# Substitutions in a minibinder against an Orbiliaceae RNase III domain-containing protein

The target is an RNase III domain-containing protein from Orbiliaceae.

Target sequence: MVDQAKIESIIGYHFQSVSLLTEALEAAGRAVTHETEGGMDGNKRLALVGDAILTLIHVDLWYPSEKDREIAQDAIRKDTSNINLQRLAEHLGITEEVLPNPSQKSLGRIPKTTAASTMEALLAAVWLDSDKDFEKVREVARNMGVTKHAA

Starting minibinder: SEQRRRDLLHVEPILQNQSDADTAEDRRKVIAGIDGFGIKDPAILAAAYRQAYAMLAEQEEIDRAQQ

This is the structural model for those sequences.
Amino acid sequence: MVDQAKIESIIGYHFQSVSLLTEALEAAGRAVTHETEGGMDGNKRLALVGDAILTLIHVDLWYPSEKDREIAQDAIRKDTSNINLQRLAEHLGITEEVLPNPSQKSLGRIPKTTAASTMEALLAAVWLDSDKDFEKVREVARNMGVTKHAA
Amino acid sequence: SEQRRRDLLHVEPILQNQSDADTAEDRRKVIAGIDGFGIKDPAILAAAYRQAYAMLAEQEEIDRAQQ
């Protein structure tokens, strides 16, 4: 069972669908030992959506700035790297709420790929839960620190 | 086959965890969790262990070279 109140406080969003939030917190492979919202992929399908949204947020902020394209590319690279997303997830306490697979249980921590996909999946969950409210998603992304280098 | 495809999907998160582990100790911990994935095909299970142990050996070599 996920701690909905904790995640909502961290990211500044109230979910209508607890199942979207739960899916966003599921590591790939969780389904081997538990019933899951996302199946064997866990949150990876949501993460694919969230990756695209995060890129869109960056370029949307960049376009009116009239800066060179390389500036946008560098900002995206810095903000969306797995290392940076892992650091943010750990700092915010989000990794504590991830539902792990058996090897992660044995490892005793959430590794960087799962931590990064969780950050992206949370953005996607907000996007879907808010009925694609871009302004709401942008605010959540800012709260999570994933647009730090955006224009 | 469908079972073979399902078992191969079970290997992916194991190897991703192994790739993300930065120390030999952590890679041993990932290996200790492989049994929990329920891989049924013995050839696929053996290949998963073989690859995970190869990745452990690579990290042991790195650790040794840095001492």
């Amino acid at each position: 069972m996920v701690d909905q109140a904790k995640i909502e406080s961290i990211i500044g969003y109230h979910f209508q669908s607890v199942s979207l939030l739960t899916e966003a917190l599921e590591a790939a492979g969780r389904a081997v030992t538990h019933e899951t919202e996302g199946g064997m992929d866990g949150n990876k399908r949501l993460a694919l959506v969230g990756d695209a949204i995060l890129t869109l947020i960056h370029v949307d902020l960049w376009y009116p700035s009239e800066k060179d394209r390389e500036i946008a590319q560098d900002a995206i690279r810095k903000d969306t790297s797995n290392i940076n997303l892992q650091r943010l997830a750990e700092h915010l306490g989000i990794t504590e709420e991830v539902l792990p697979n058996p090897s992660q249980k044995s490892l005793g921590r959430i590794p960087k790929t799962t931590a990064a996909s969780t950050m992206e999946a949370l953005l996607a969950a907000v996007w879907l839960d808010s009925d694609k409210d871009f302004e709401k998603v942008r605010e959540v992304a800012r709260n999570m620190g994933v647009t730090k280098h955006a224009a | 086959s469908e079972q073979r495809r399902r078992d191969l999907l079970h290997v992916e998160p194991i190897l991703q965890n192994q790739s993300d582990a930065d120390t030999a100790e952590d890679r041993r911990k990932v290996i200790a969790g492989i049994d929990g994935f329920g891989i049924k095909d013995p050839a696929i299970l053996a290949a998963a262990y073989r690859q995970a142990y190869a990745m452990l050996a690579e990290q042991e070599e790195i650790d040794r070279a840095q001492q």

All structures here, and all verdicts on whether a change helps, harms or preserves binding, are computed rather than measured.

## 1. What does I14M+K29T do?

Binder Ile14, in helix 1, grazes target Ser103, while Lys29, in helix 2, rests against target Leu107. The pair is predicted to weaken binding greatly, so the starting design remains the incumbent, the best so far. No reliable complex emerges to show which substitution is responsible.

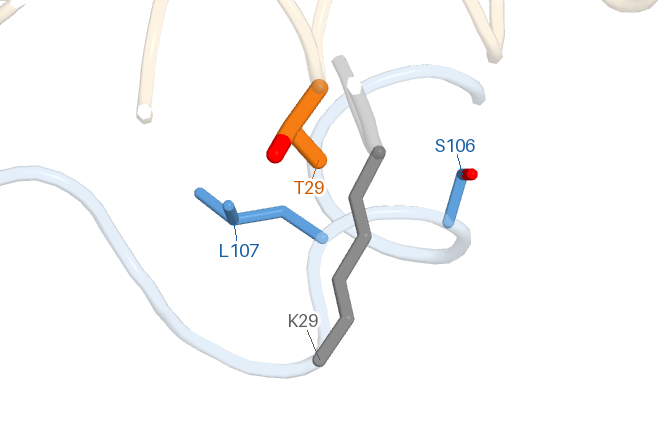
K29T is shown with the old side chain in gray, the new one in orange, and target Ser106 and Leu107 in blue. Only one of the repeated predictions is pictured each time, with dashes for its possible hydrogen bonds; the description keeps to bonds found in a majority of the models.

## 2. How does Q16E fare?

Binder Gln16, in helix 1, lies against target Thr113 and hydrogen-bonds to it. Predicted affinity rises with glutamate, making this the incumbent. Glu16 keeps the packing and forms a salt bridge with target Lys44, replacing the one from binder Glu12. Position 16 is probably the better place from which to meet that positive charge.

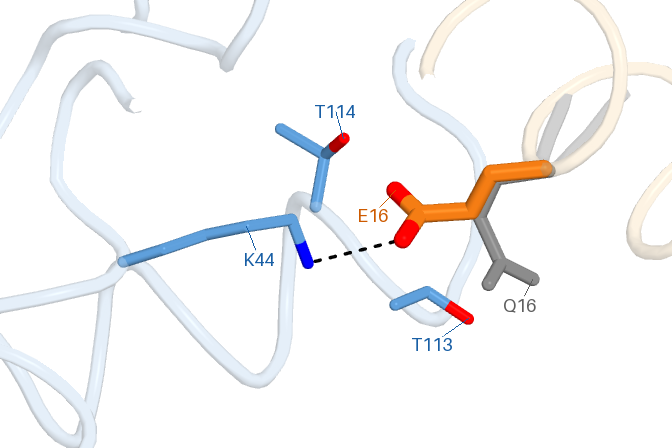
Q16E is shown with target Lys44, Thr113 and Thr114.

## 3. What comes of G36E?

Binder Gly36, in helix 2, only brushes target Val32, Thr33 and Pro102. Predicted binding is about the same, and the incumbent stays. Glu36 settles against Pro102, but the contact apparently adds little.

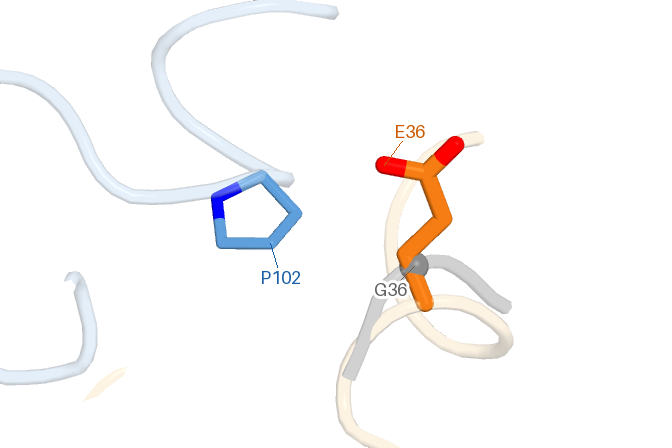
G36E appears beside target Pro102.

## 4. What happens with G33Y?

Binder Gly33, in helix 2, makes glancing contact with target Pro102, Ser103 and Ser106. Predicted affinity falls sharply, and glycine is kept. The variant has no dependable bound structure, perhaps because an aromatic ring cannot fit so close to the target helix.

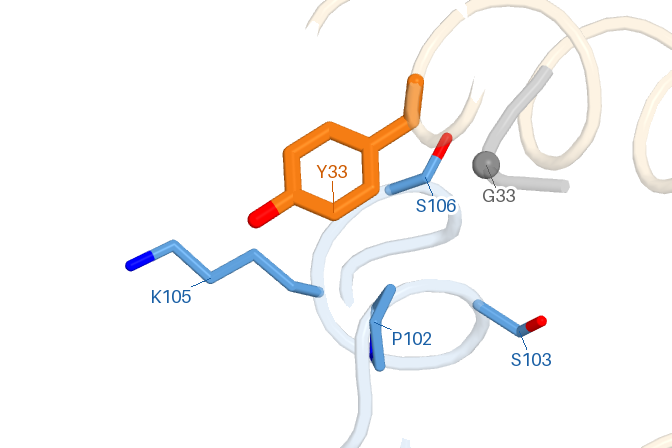
G33Y is drawn with target Pro102, Ser103, Lys105 and Ser106.

## 5. How does H10N+F37H compare?

In binder helix 1, His10 touches target Val32 and Met40. In helix 2, Phe37 covers target Val32, Asn101, Pro102 and Ser103. The pair is predicted to strengthen binding and is carried forward.

Both positions let go of Val32 but keep their other packing, and His37 adds hydrogen bonds to Ser103, including its backbone. A ring with polar nitrogens plausibly suits this patch better than phenylalanine, though neither substitution is tested alone.

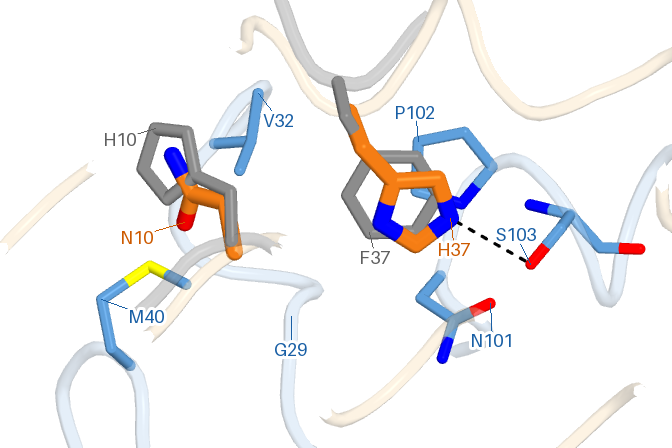
H10N+F37H is shown with target Val32, Met40, Asn101, Pro102 and Ser103.

## 6. What is the effect of N10G+E16S?

Binder Asn10 leans on target Met40, and Glu16 engages target Lys44 and Thr113. This combination is predicted to impair binding severely and is dropped. The complex cannot be modelled with confidence. Serine lacks the charge to pair with Lys44 and glycine may loosen the helix, so either could contribute.

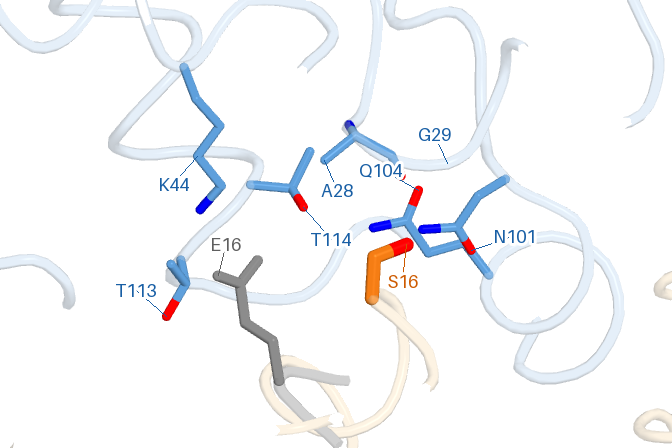
E16S is laid onto the earlier design's pose, near target Lys44, Thr113 and Thr114.

## 7. Where does P13A+Q18M lead?

In binder helix 1, Pro13 sits against target loop residues Ala28 and Gly29, while Gln18 has no lasting target contact. The pair is predicted to improve binding and becomes the incumbent.

Ala13 only skims the target and Met18 finds no steady partner, but binder Arg6 and Leu9 now pack against target Met40. Removing proline, which interrupts helical hydrogen bonding, may let the start of the helix settle there. A contribution from Met18 cannot be excluded.

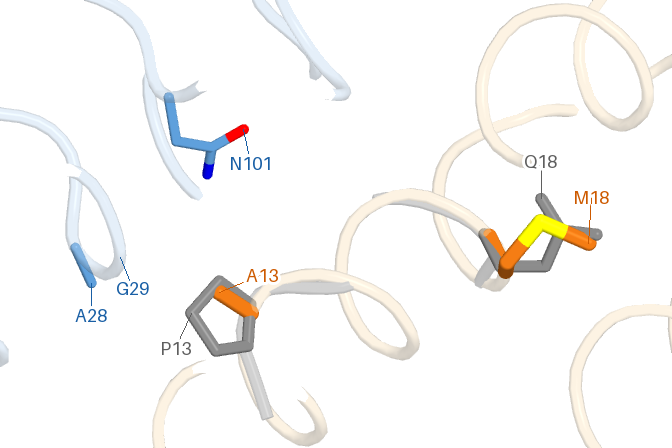
P13A+Q18M appears with target Ala28, Gly29 and Asn101.

## 8. What does A21W+D26L change?

Ala21, in a binder loop, lightly touches target Arg109. Binder Asp26, in helix 2, forms a salt bridge with that arginine and contacts target Leu107. Predicted affinity falls steeply, so the incumbent stands. No trustworthy pose results, and the lost charge, the bulky tryptophan or both may be responsible.

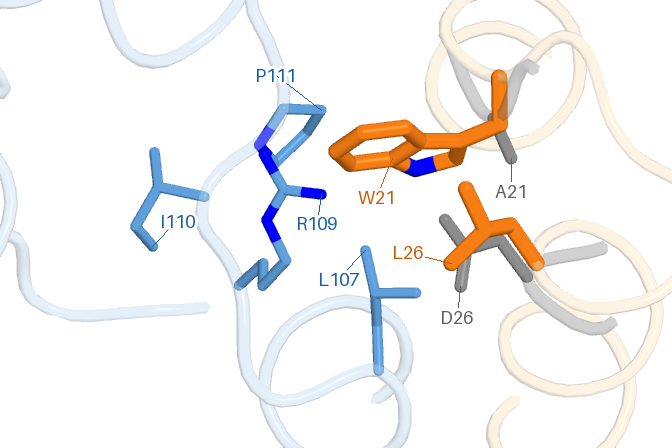
A21W+D26L is drawn with target Leu107, Arg109, Ile110 and Pro111.

## 9. Does D22L make a difference?

Asp22, in the same binder loop, has no persistent contact with the target. Predicted affinity is essentially unchanged, and the substitution is not kept. Leucine finds no partner either, which probably explains the indifference.

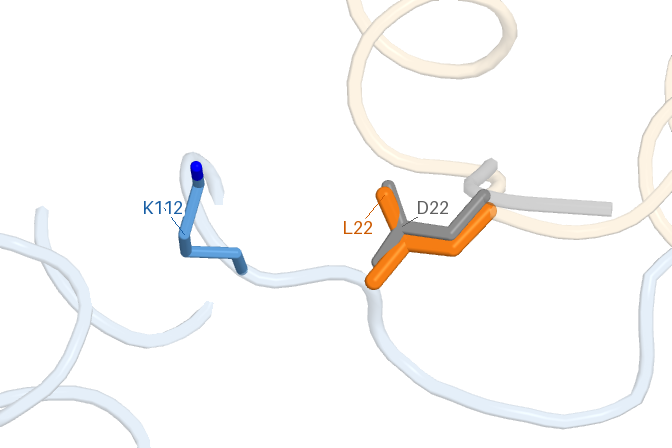
D22L is shown with target Lys112.

## 10. How does G33N fare?

In the incumbent, the backbone of Gly33 hydrogen-bonds to target Ser106. Predicted binding holds roughly level with asparagine, so glycine stays.

Asn33 instead packs against target Pro102 and bonds to its backbone, while binder His37 loses its packing against target Ser103. These gains and losses may cancel. The site seems to have room for a modest side chain, though not for tyrosine.

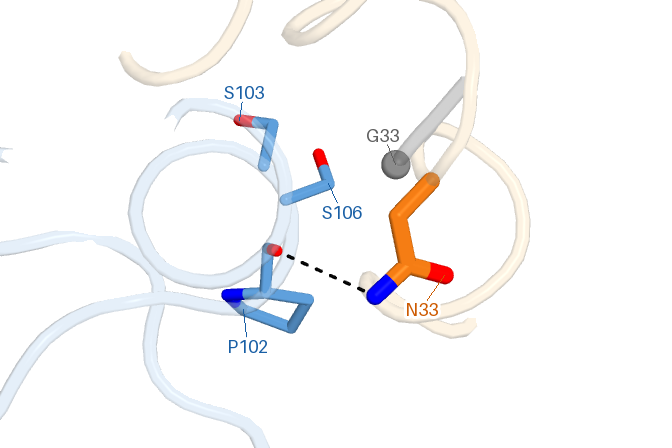
G33N appears with target Pro102, Ser103 and Ser106.

## 11. What follows from A13T+D20Y?

Binder Ala13 grazes target Ala28, Gly29 and Asn101. Asp20, at the end of binder helix 1, nestles against target Pro111, Lys112 and Thr113, hydrogen-bonding to the threonine's backbone and side chain. The pair is predicted to weaken binding greatly and is set aside.

No bound arrangement is convincing. Tyrosine probably cannot reproduce aspartate's compact hydrogen bonding, although the branched threonine at position 13 could also disturb the helix.

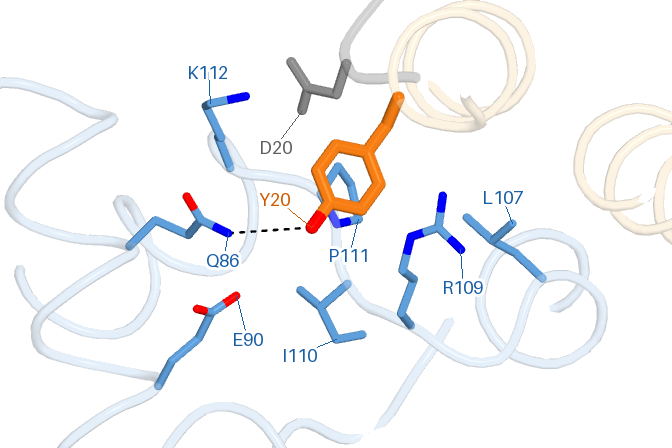
D20Y is shown with target residues including Arg109, Pro111 and Lys112.

## 12. What does E16R do?

Binder Glu16 pairs with target Lys44 and rests on Thr113. With the charge reversed, predicted affinity falls, and glutamate is retained. Arg16 still touches Thr113, and binder Glu12 resumes its salt bridge with Lys44. As in trial 2, the bridge appears to be worth more when it comes from position 16.

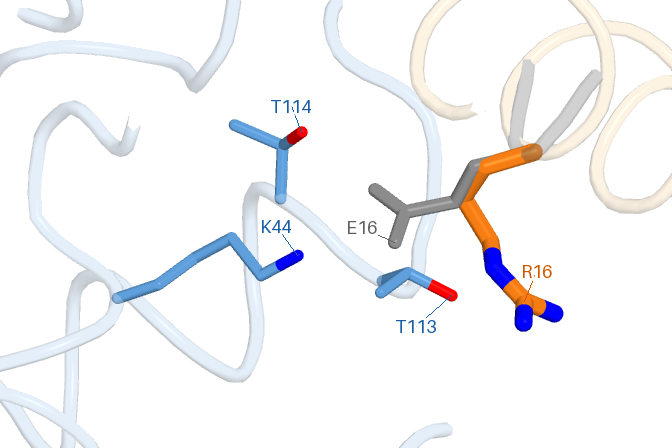
E16R is drawn with target Lys44, Thr113 and Thr114.

## 13. How does E16D+H37Y compare?

Binder Glu16 contacts target Lys44 and Thr113, while His37 spans target Asn101 to Ser103 and hydrogen-bonds to the serine. A large fall in predicted affinity leaves the incumbent in place.

Asp16 keeps the salt bridge but loses Thr113. Tyr37 preserves histidine's contacts, reaches target Gly29 and bonds to Asn101. Despite further gains elsewhere, binder Asn17 and Val30 lose packing against target Gln104 and Leu107 respectively, and binder Lys29 loses its backbone bond to target Ser106. The shorter acid or larger ring may shift the binder, but the contacts do not clearly explain so large a drop.

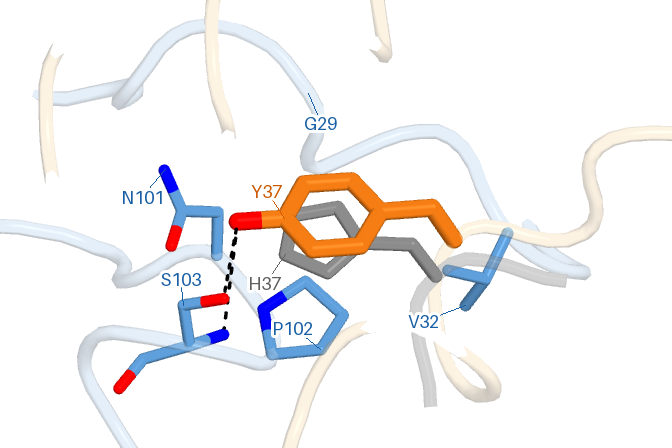
H37Y appears with target Gly29, Val32, Asn101, Pro102 and Ser103.

## 14. What comes of E16I+D26Q?

Binder Glu16 and Asp26 form salt bridges with target Lys44 and Arg109, respectively. Replacing both is predicted to impair binding, so the acids stay. Ile16 and Gln26 maintain packing against target Thr113 and Leu107, and binder Glu12 picks up Lys44. Packing apparently cannot make up for the missing charges, though the share of each is unknown.

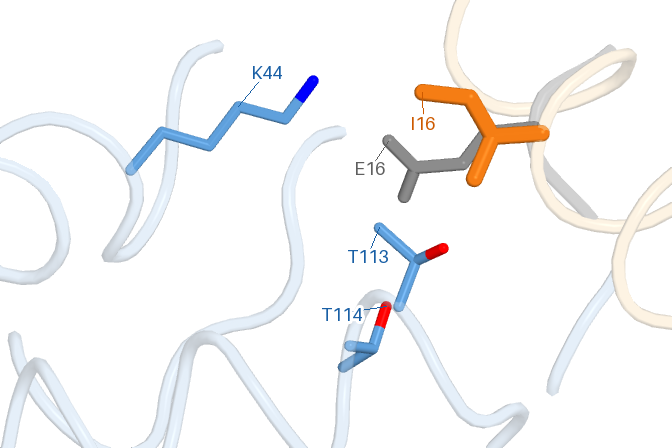
E16I is shown with target Lys44, Thr113 and Thr114.

## 15. What happens with D26I?

Binder Asp26 lies against target Leu107 and pairs with Arg109. Isoleucine is predicted to weaken binding drastically and is not adopted.

No reliable pose is found, but this lone substitution shows that position 26 matters to the prediction. Losing the salt bridge is a likely cause. Since the glutamine variant suffers less, a branched, nonpolar side chain may carry an extra cost.

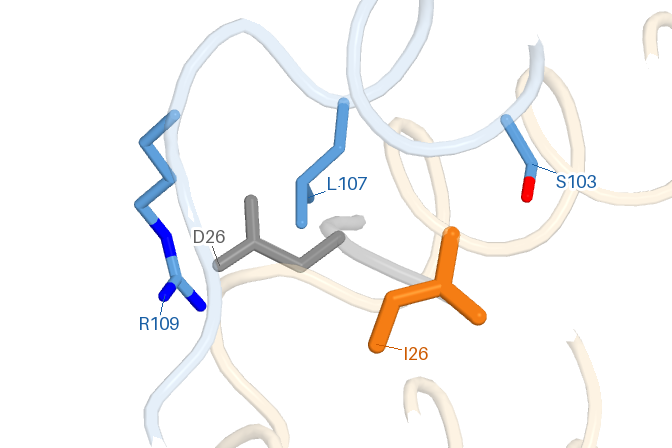
D26I is overlaid on the earlier design's pose, with target Ser103, Leu107 and Arg109.

## 16. Where does E16A+D20E lead?

Binder Glu16 meets target Lys44 and Thr113, while Asp20 fits against target Pro111 to Thr113. Predicted affinity falls a long way, and the incumbent is unchanged.

Ala16 loses steady contact with the target. Glu20 keeps aspartate's contacts and adds hydrogen bonds to target Arg109 and the Lys112 backbone. The loss at position 16 may outweigh these, or the longer acid may fit with strain.

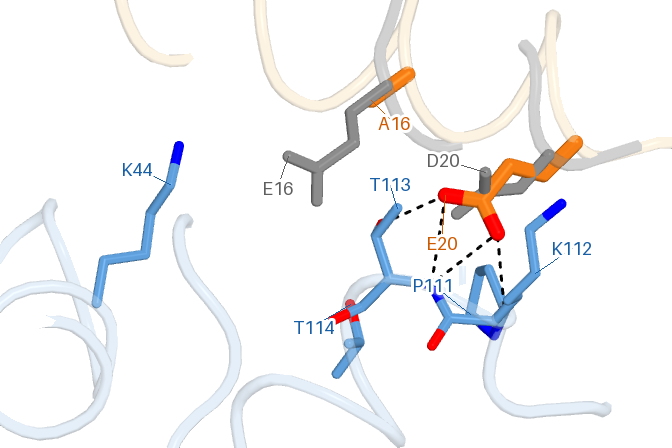
E16A+D20E is drawn with target Lys44, Pro111, Lys112 and Thr113.

## 17. What is the effect of N17E?

Binder Asn17, in helix 1, hydrogen-bonds to target Asn101, Ser103 and Gln104 and packs against the glutamine. Glutamate is predicted to impair binding severely, so asparagine stays.

Glu17 keeps those partners and also touches target Pro111, so the contacts do not explain the result. Partly burying a longer, charged side chain among neutral groups may be costly.

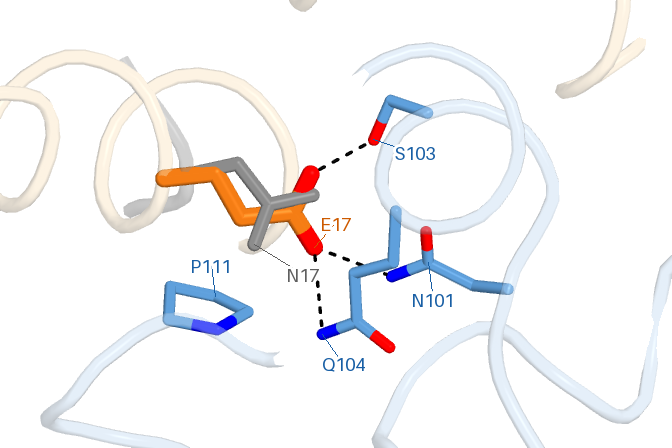
N17E appears with target Asn101, Ser103, Gln104 and Pro111.

## What this target wants from a binder

The best design comes from trial 7 and carries H10N+P13A+Q16E+Q18M+F37H. It is predicted to bind far more strongly than the starting design, through a confidently modelled interface.

Final sequence: SEQRRRDLLNVEAILENMSDADTAEDRRKVIAGIDGHGIKDPAILAAAYRQAYAMLAEQEEIDRAQQ

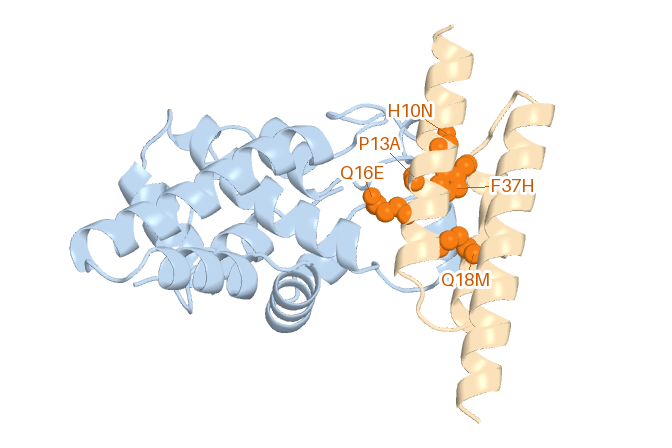
The final complex shows the target in pale blue and the binder in pale orange, with side chains that differ from the start as orange spheres.

On binder helix 1, the predictions favor precisely sized polar residues: glutamate at 16 for target Lys44 and Thr113, neutral asparagine at 17 for target Asn101, Ser103 and Gln104, and aspartate at 20 for target Pro111 to Thr113. Binder Arg6, Leu9 and Asn10 gather around target Met40, possibly helped by alanine rather than proline at 13.

On helix 2, they favor aspartate at 26 for target Arg109, with Lys29 and Val30 supplying hydrocarbon against target Leu107. Position 33 does well with glycine or asparagine, and histidine at 37 offers both packing and hydrogen bonding around target Ser103.

The predictions argue against removing the acids at binder positions 16 and 26, placing glutamate at 17 or putting a large ring at 33. Larger residues at 20 and 37 also look risky, though they are tested only in pairs. Extra contacts alone do not ensure higher predicted affinity, and matching charge and size seems to matter more.